The binder covered a mostly helical surface of a bacterial carboxymuconolactone decarboxylase family protein. A patch of leucines lay between a tyrosine and two cysteines on one side and a group of asparagine and glutamine side chains on the other. All structures and binding effects described here were inferred by computation, and none was observed in an experiment.

Target sequence: SDTALGNYLAFQNAKTTFSNKEKQAVNLVVSQVNECLYCQSAHTLLGKLNGLTEEQTIEIRKGSASFDKRLDVLVTLAKEITAKKGFASTEA

Starting binder, 94 residues: MSVFRKALRALLELLERLARRNPKIQPIADRLARRIPTISPEEFSEFLFQIMEEAFRALRESGNSDDEDFDELNNVADEAANALAEEHNAARRG

Co-folded model of the target and the binder:
Amino acid sequence: SDTALGNYLAFQNAKTTFSNKEKQAVNLVVSQVNECLYCQSAHTLLGKLNGLTEEQTIEIRKGSASFDKRLDVLVTLAKEITAKKGFASTEA
Amino acid sequence: MSVFRKALRALLELLERLARRNPKIQPIADRLARRIPTISPEEFSEFLFQIMEEAFRALRESGNSDDEDFDELNNVADEAANALAEEHNAARRG
Repeated sequence: SDTALGNYLAFQNAKTTFSNKEKQAVNLVVSQVNECLYCQSAHTLLGKLNGLTEEQTIEIRKGSASFDKRLDVLVTLAKEITAKKGFASTEA
Repeated sequence: MSVFRKALRALLELLERLARRNPKIQPIADRLARRIPTISPEEFSEFLFQIMEEAFRALRESGNSDDEDFDELNNVADEAANALAEEHNAARRG
């Protein structure tokens, strides 16, 4: 197995500790990478229900969360894992 | 039945359980039950948001809810959105 799969599995295990806000931020960036408009809409709206502002959801869709250090790490990692899973090849 | 509609049924089952403690949720569950067979991917996010917003409001106004109820609702809603994403992306990959 390669490093991307290992990171994906480790990230998936860590998801059990995420707050609802963190789960929505991660799901939102994943939906953006996957180009699923239906999912982007759903997770943007669920994010706002769970404490994200509209401005924060916009930043998250761009791949970062500068307003919260832990969330920024999670969003950045989720973006990289999802991109590698779907497109193969590039080390981050 | 698709993984997406199975996830919607899981949300319905959760709403039915919550409705036993919070009667304001029963009309929300009833509306979901009527729509599960017909909800299109294009309608999904707005419909899901309406269901979730109303359910959250009912839970906040009730003395019979706790943080675990919100957690379960979020988890099941996320599973439905993610199930749609997986089906949609599999169909769109070249």

The starting binder met this surface with two helices. Helix 3 ran from target Y38 across target L45, L46 and L49, while helix 4 made hydrogen bonds to target N20, Q24 and N50 and reached back to target C36 and Y38. Each round mutated the baseline, the best design up to that point. All mutations refer to the binder.

## Round 1

D78H, L84Y and A85V were made together in helix 4. Binder D78 had hydrogen-bonded to target Q24, L84 had rested against target Y38, and A85 had grazed target C36 and C39.

Predicted binding was greatly reduced, and the baseline was kept. The variant could not be placed reliably on the target. All three side chains had grown, so crowding was a plausible cause, though no single mutation could be blamed.

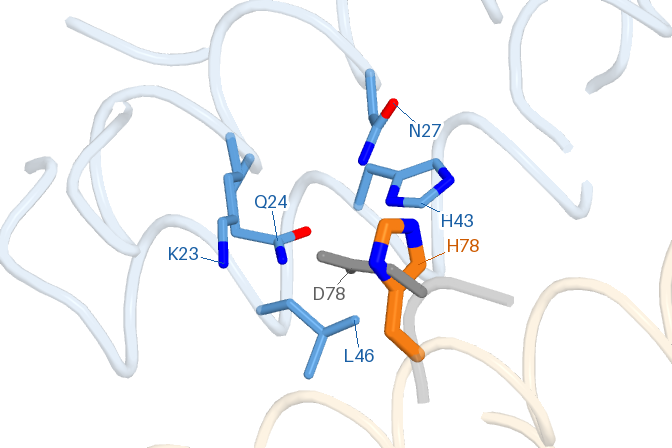
D78H near target Q24, N27 and H43, with the old side chain in gray, the new one in orange and target residues in blue. These views use one predicted model apiece and draw its polar contacts as dashes; some don't hold up in repeat predictions, and the text doesn't count them.

## Round 2

F49M, in helix 3, replaced a phenylalanine that had packed against target L45.

The variant was a poorer predicted binder and was dropped. It had no dependable binding pose, so there were no new contacts to explain the loss. Methionine is hydrophobic like phenylalanine but more flexible, and it may have suited the surrounding side chains of this particular design less well.

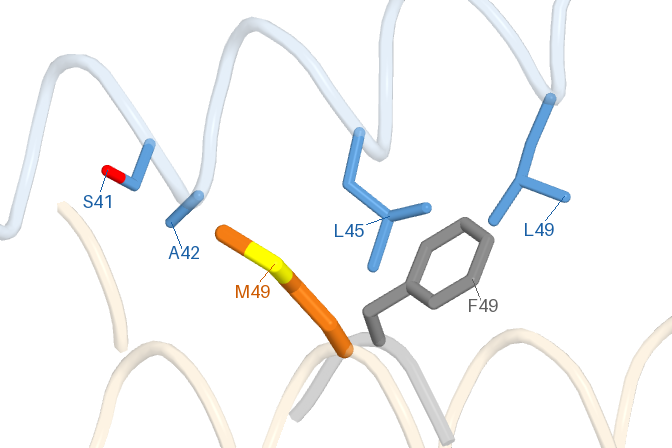
F49M beside target S41, A42, L45 and L49.

## Round 3

R21K in helix 1 was combined with D78N and H88E in helix 4. Binder R21 had no lasting contact with the target, D78 had hydrogen-bonded to target Q24, and H88 had lain against target C36 and Y38.

The set was predicted to stabilize the complex and became the baseline. Binder N78 kept the bond to target Q24 and added packing on target H43, E88 touched the same residues as the histidine, and K21 made no steady contact. Asparagine has the reach of aspartate without the charge, which may make it easier to bury, but its contribution was not isolated.

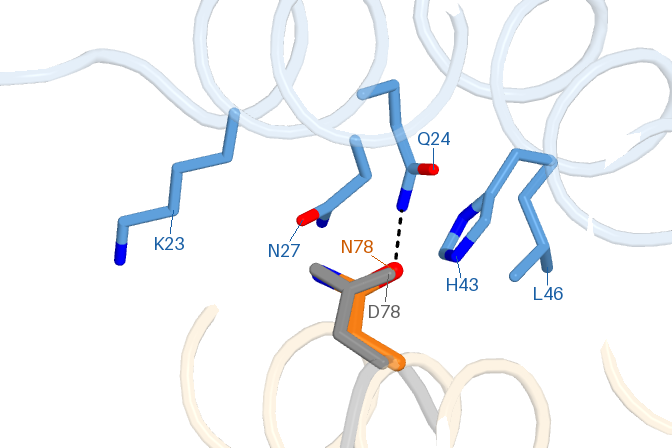
D78N among target K23, Q24, N27, H43 and L46.

## Round 4

This round introduced E53I in helix 3 and F70M and N74F in helix 4. Binder E53 had packed on target L49, and F70 had brushed target N20. Binder N74 had both packed on target N20 and hydrogen-bonded to target N50.

By the score the variant was far inferior, and it was discarded. No trustworthy pose emerged. A phenyl ring at position 74 cannot form the amide's hydrogen bond and would face polar target groups, a likely cost, although the other two mutations may have contributed.

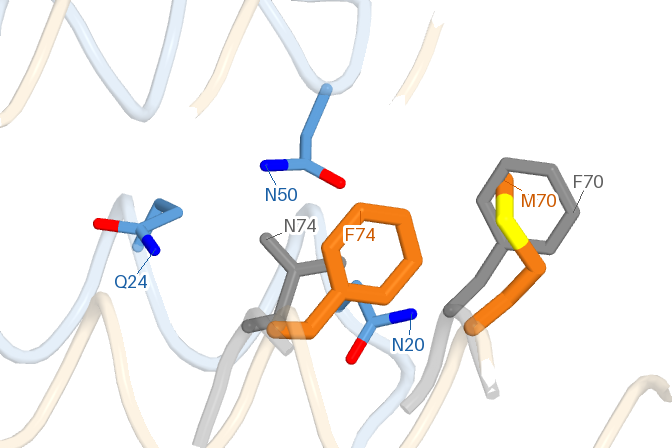
N74F and F70M with target N20, Q24 and N50, the variant laid onto the earlier design's pose.

## Round 5

E42P, S45F and F56Y all fell in helix 3. Binder E42 had packed on and hydrogen-bonded to target Y38. Binder S45 had sat against target S41 and A42, with hydrogen bonds to S41 and the A42 backbone, and F56 had touched target L49.

Together they were predicted to destabilize the complex severely, so the baseline stood. The binder's position became uncertain. Serine at 45 had approached the target backbone closely, suggesting little room for a ring, but the three effects could not be separated.

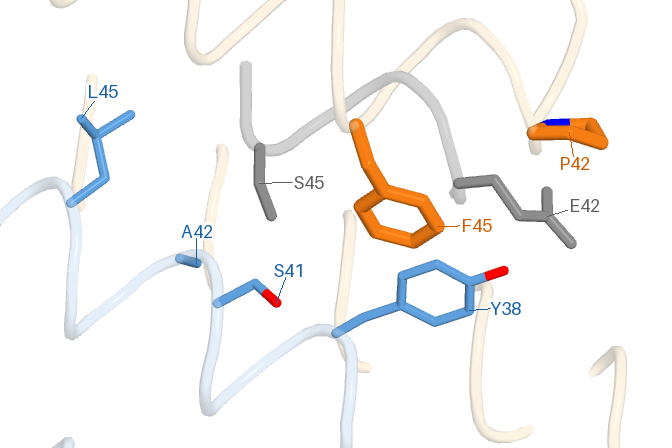
S45F and E42P near target Y38, S41, A42 and L45.

## Round 6

S45F and F56Y were repeated with binder E42 left in place. They again removed the serine bonded to target S41 and A42 and the phenylalanine on target L49.

Predicted binding again fell sharply, and the pair was rejected. The pose remained unresolved, so the proline had not been needed for such a loss. Bulk at 45, a hydroxyl brought near the target leucines at 56, or both could have been responsible.

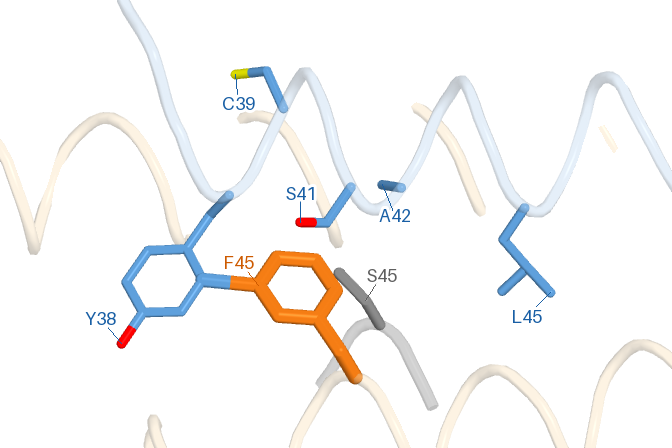
S45F beside target Y38, C39, S41, A42 and L45.

## Round 7

F49Y in helix 3 was joined by N74Y and A85L in helix 4. Binder F49 had contacted target L45, N74 had packed on target N20 and bonded to target N50, and A85 had rested on target C36.

The result was a much poorer predicted binder and was not retained. It settled into no reliable pose. As in round 4, an aromatic residue had replaced the amide at 74, and as in round 1, position 85 had been enlarged. Either might have prevented a close fit, and F49Y could not be excluded.

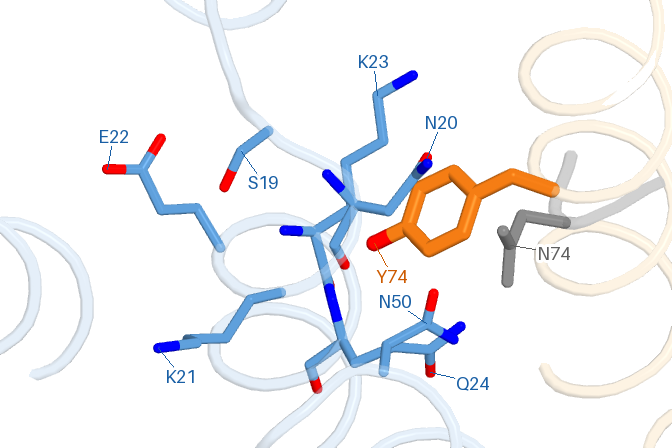
N74Y near target N20, K23, Q24 and N50, the variant laid onto the earlier design's pose.

## Round 8

F49M was made alone, this time on the round 3 baseline, where binder F49 still packed on target L45.

The mutation was predicted to destabilize the complex strongly and was set aside. Once more there was no credible pose from which to read a cause. The round 3 mutations had evidently not made methionine favorable here.

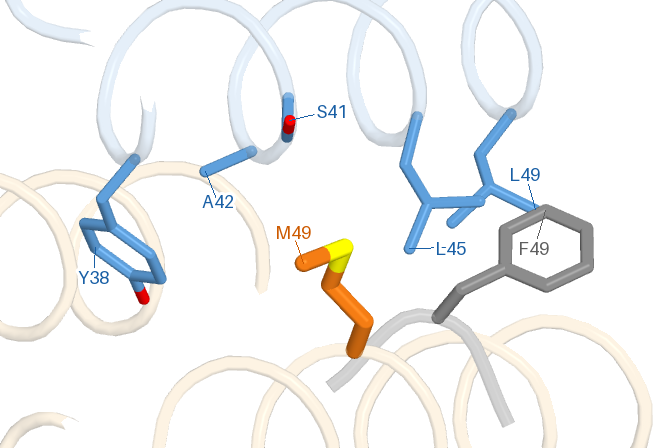
F49M with target Y38, S41, A42, L45 and L49.

## Round 9

Q50E placed a negative charge on helix 3, at a binder glutamine with no persistent target contact.

Predicted binding was essentially unchanged, and the baseline kept its glutamine. The glutamate also made no steady contact, which probably explains why the charge mattered little.

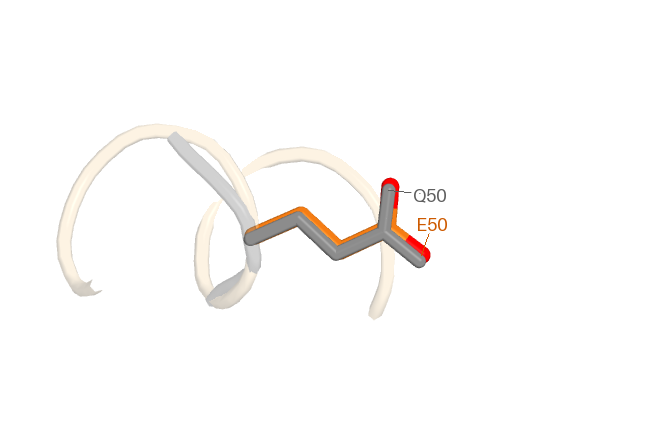
Q50E, with no target residue close enough to be drawn.

## Round 10

F49M and F56Y were paired in helix 3. The two binder phenylalanines had packed on target L45 and L49, respectively.

This variant was far inferior by the score and was not carried forward. Its placement on the target was unreliable. Because F49M alone had produced a large predicted loss on the same baseline, the round revealed little about F56Y.

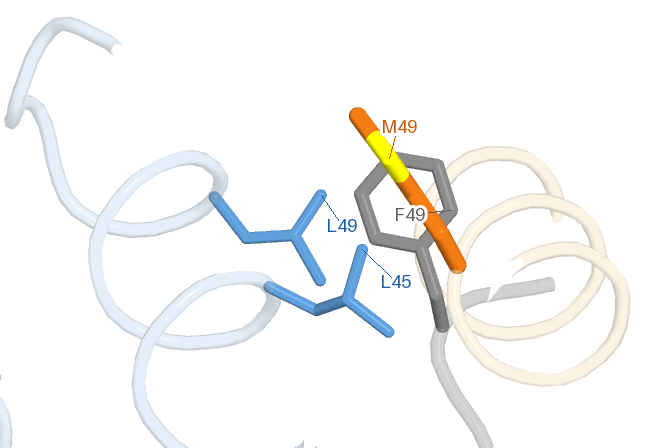
F49M next to target L45 and L49.

## Round 11

A81V enlarged a helix 4 alanine that had packed on target H43.

Predicted binding was improved, and the variant became the baseline. Binder V81 contacted target C39 and A42 as well as H43, and binder N74 gained a hydrogen bond to target Q24. Binder A77 lost its packing on target L46, while binder N78 and N82 lost their contacts with target H43. The valine's two extra methyl groups probably filled a shallow hollow, enough to outweigh those losses.

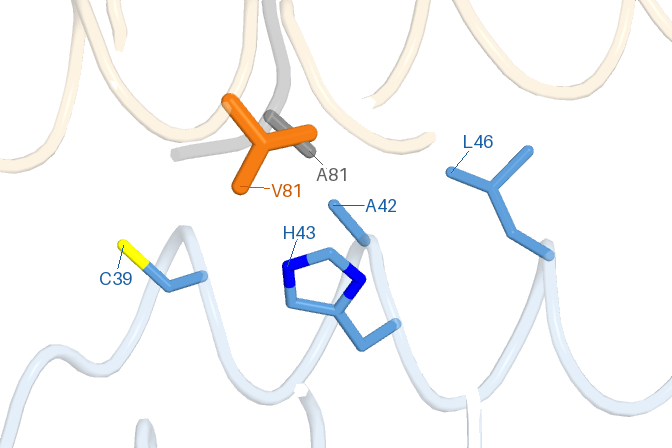
A81V against target C39, A42, H43 and L46.

## Round 12

F47L and F49M were made together in helix 3. Binder F47 had no regular contact with the target, whereas F49 had packed on target L45.

The pair was superior by the score and was adopted. Binder M49 now spread across target Y38, S41, A42 and L45, while L47 stayed out of contact. Binder S45 gained packing and a backbone hydrogen bond with target Y38, taking over from binder P41 and E42, which lost their contacts with it. Binder F56 extended to target L46.

These changes suggested that helix 3 had shifted on the target. F49M had lowered predicted binding in rounds 2, 8 and 10, so its value seemed to depend on context. L47, the V81 now in the baseline, or both may have allowed the flexible side chain to fit.

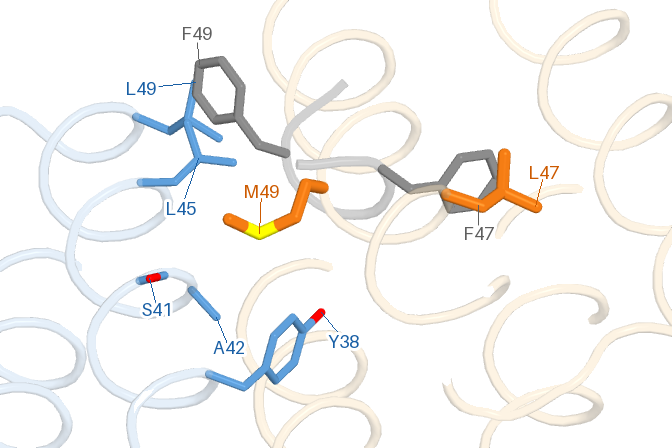
F49M and F47L with target Y38, S41, A42, L45 and L49.

## Round 13

E42P, S45A and L48F were introduced in helix 3. Binder E42 no longer had a steady target contact. Binder S45 had packed on target Y38 and formed a backbone hydrogen bond with it, and L48 had only skimmed that tyrosine.

The variant was a better predicted binder and replaced the baseline. Binder A45 preserved both interactions with target Y38, F48 lightly touched target Y38, A42 and L46, and P42 made no stable contact. Binder V81 lost a contact with target Y38.

The contacts did not clearly account for the gain. Alanine favors helices, and proline is often accommodated at a helix's start, so the mutations may have steadied helix 3 itself.

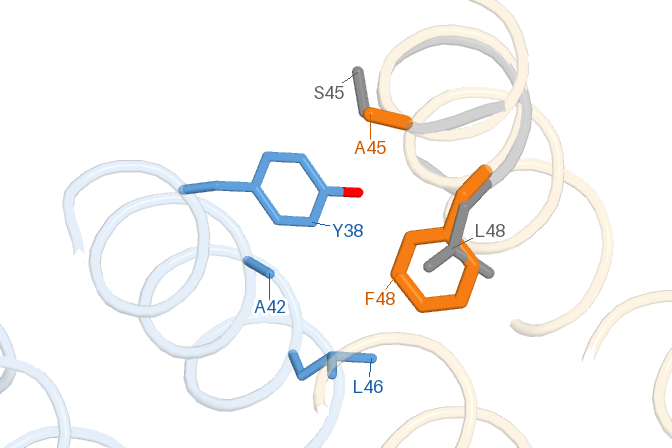
S45A and L48F near target Y38, A42 and L46.

## Round 14

K6R exchanged one basic residue for another in helix 1, where the lysine had made no sustained target contact.

Predicted binding stayed about the same, and the mutation was not kept. The arginine likewise remained off the interface, consistent with a neutral substitution.

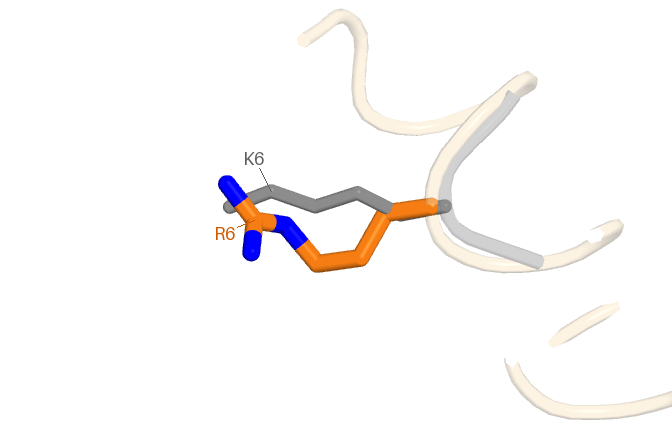
K6R, with no target residue near enough to be shown.

## Round 15

A45L in helix 3 and N78Q in helix 4 each lengthened a side chain. Binder A45 had packed on target Y38 and shared a backbone hydrogen bond with it, and N78 had bonded to target Q24.

A large destabilization of the complex was predicted, and the baseline was retained. Binder L45 still touched target Y38 but lost the hydrogen bond, and Q78 bonded to target N27 instead of Q24. Binder M49 lost target Y38, S41 and A42. Binder E88 gained packing on target C36 and Y38 and a bond to the target L37 backbone, without making up the difference. The leucine may have pushed helix 3 outward, though the switch of partner at 78 could also have mattered.

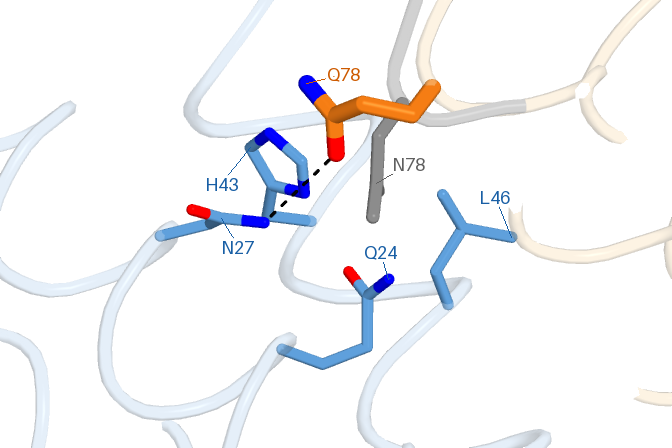
N78Q among target Q24, N27, H43 and L46.

## Round 16

F56L in helix 3 was combined with N78Y and V81E in helix 4. Binder F56 had covered target L46, L49 and N50, N78 had bonded to target Q24, and V81 had packed on target C39, A42 and H43.

Predicted binding was much reduced, leaving the baseline in place. No convincing pose was found. Likely costs included less hydrophobic coverage at 56, a ring replacing a short amide at 78, and a buried charge at 81, but their shares were unknown.

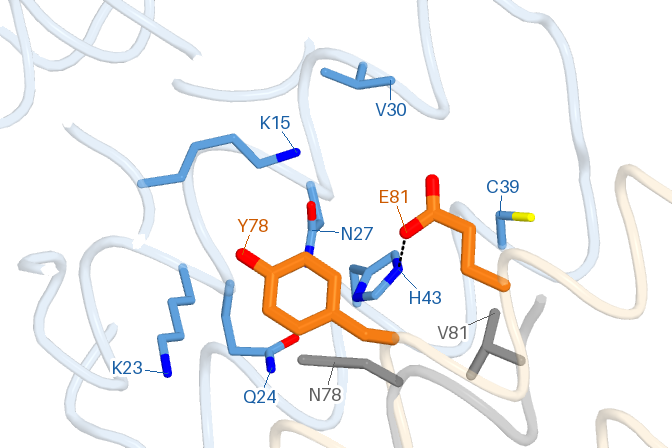
N78Y and V81E near target Q24, N27, C39 and H43.

## What the predictions favored

The best design came from round 13 and carried R21K, E42P, S45A, F47L, L48F, F49M, D78N, A81V and H88E. It was a far better predicted binder than the starting design, with a confidently modelled interface.

Final binder: MSVFRKALRALLELLERLARKNPKIQPIADRLARRIPTISPPEFAELFMQIMEEAFRALRESGNSDDEDFDELNNVANEAVNALAEEENAARRG

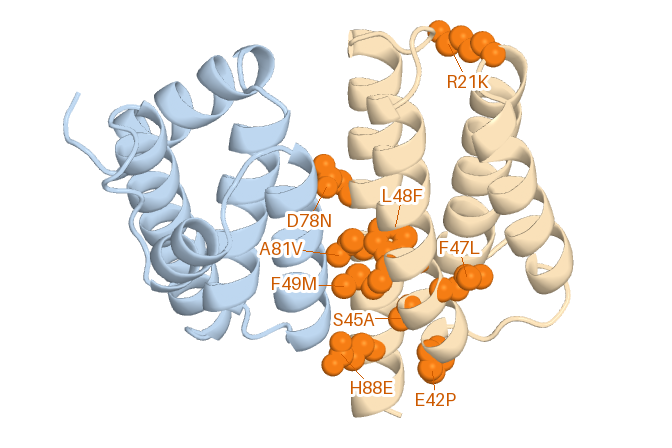
The final complex, with the target in pale blue, the binder in pale orange and side chains that differ from the start as orange spheres.

On helix 3, the predictions favored a small residue at binder 45, close against target Y38, followed by hydrophobic coverage of the leucine patch. Binder M49 spanned target Y38 to L45, M52 met target L46, E53 packed on target L45, and F56 covered target L46, L49 and N50. Methionine at 49 was favored only with L47 and V81 present.

On helix 4, they favored short polar side chains facing the target's amides: binder D71 bonded to target N20, N74 to target Q24 and N50, and N78 to target Q24. Nonpolar residues completed this face, with binder A77 on target L46 and L84 on target Y38. Binder V81, against target C39, A42 and H43, was the only predicted gain traced to a single mutation.

The predictions disfavored variants with bulk at binder 45 or 85, aromatics at 74, side chains larger than asparagine at 78, replacements for F56, or a charge at 81. Each of these was tested only alongside other mutations, so they were warnings rather than separately established effects. Conservative changes off the interface, at binder 6 and 50, left predicted binding about unchanged.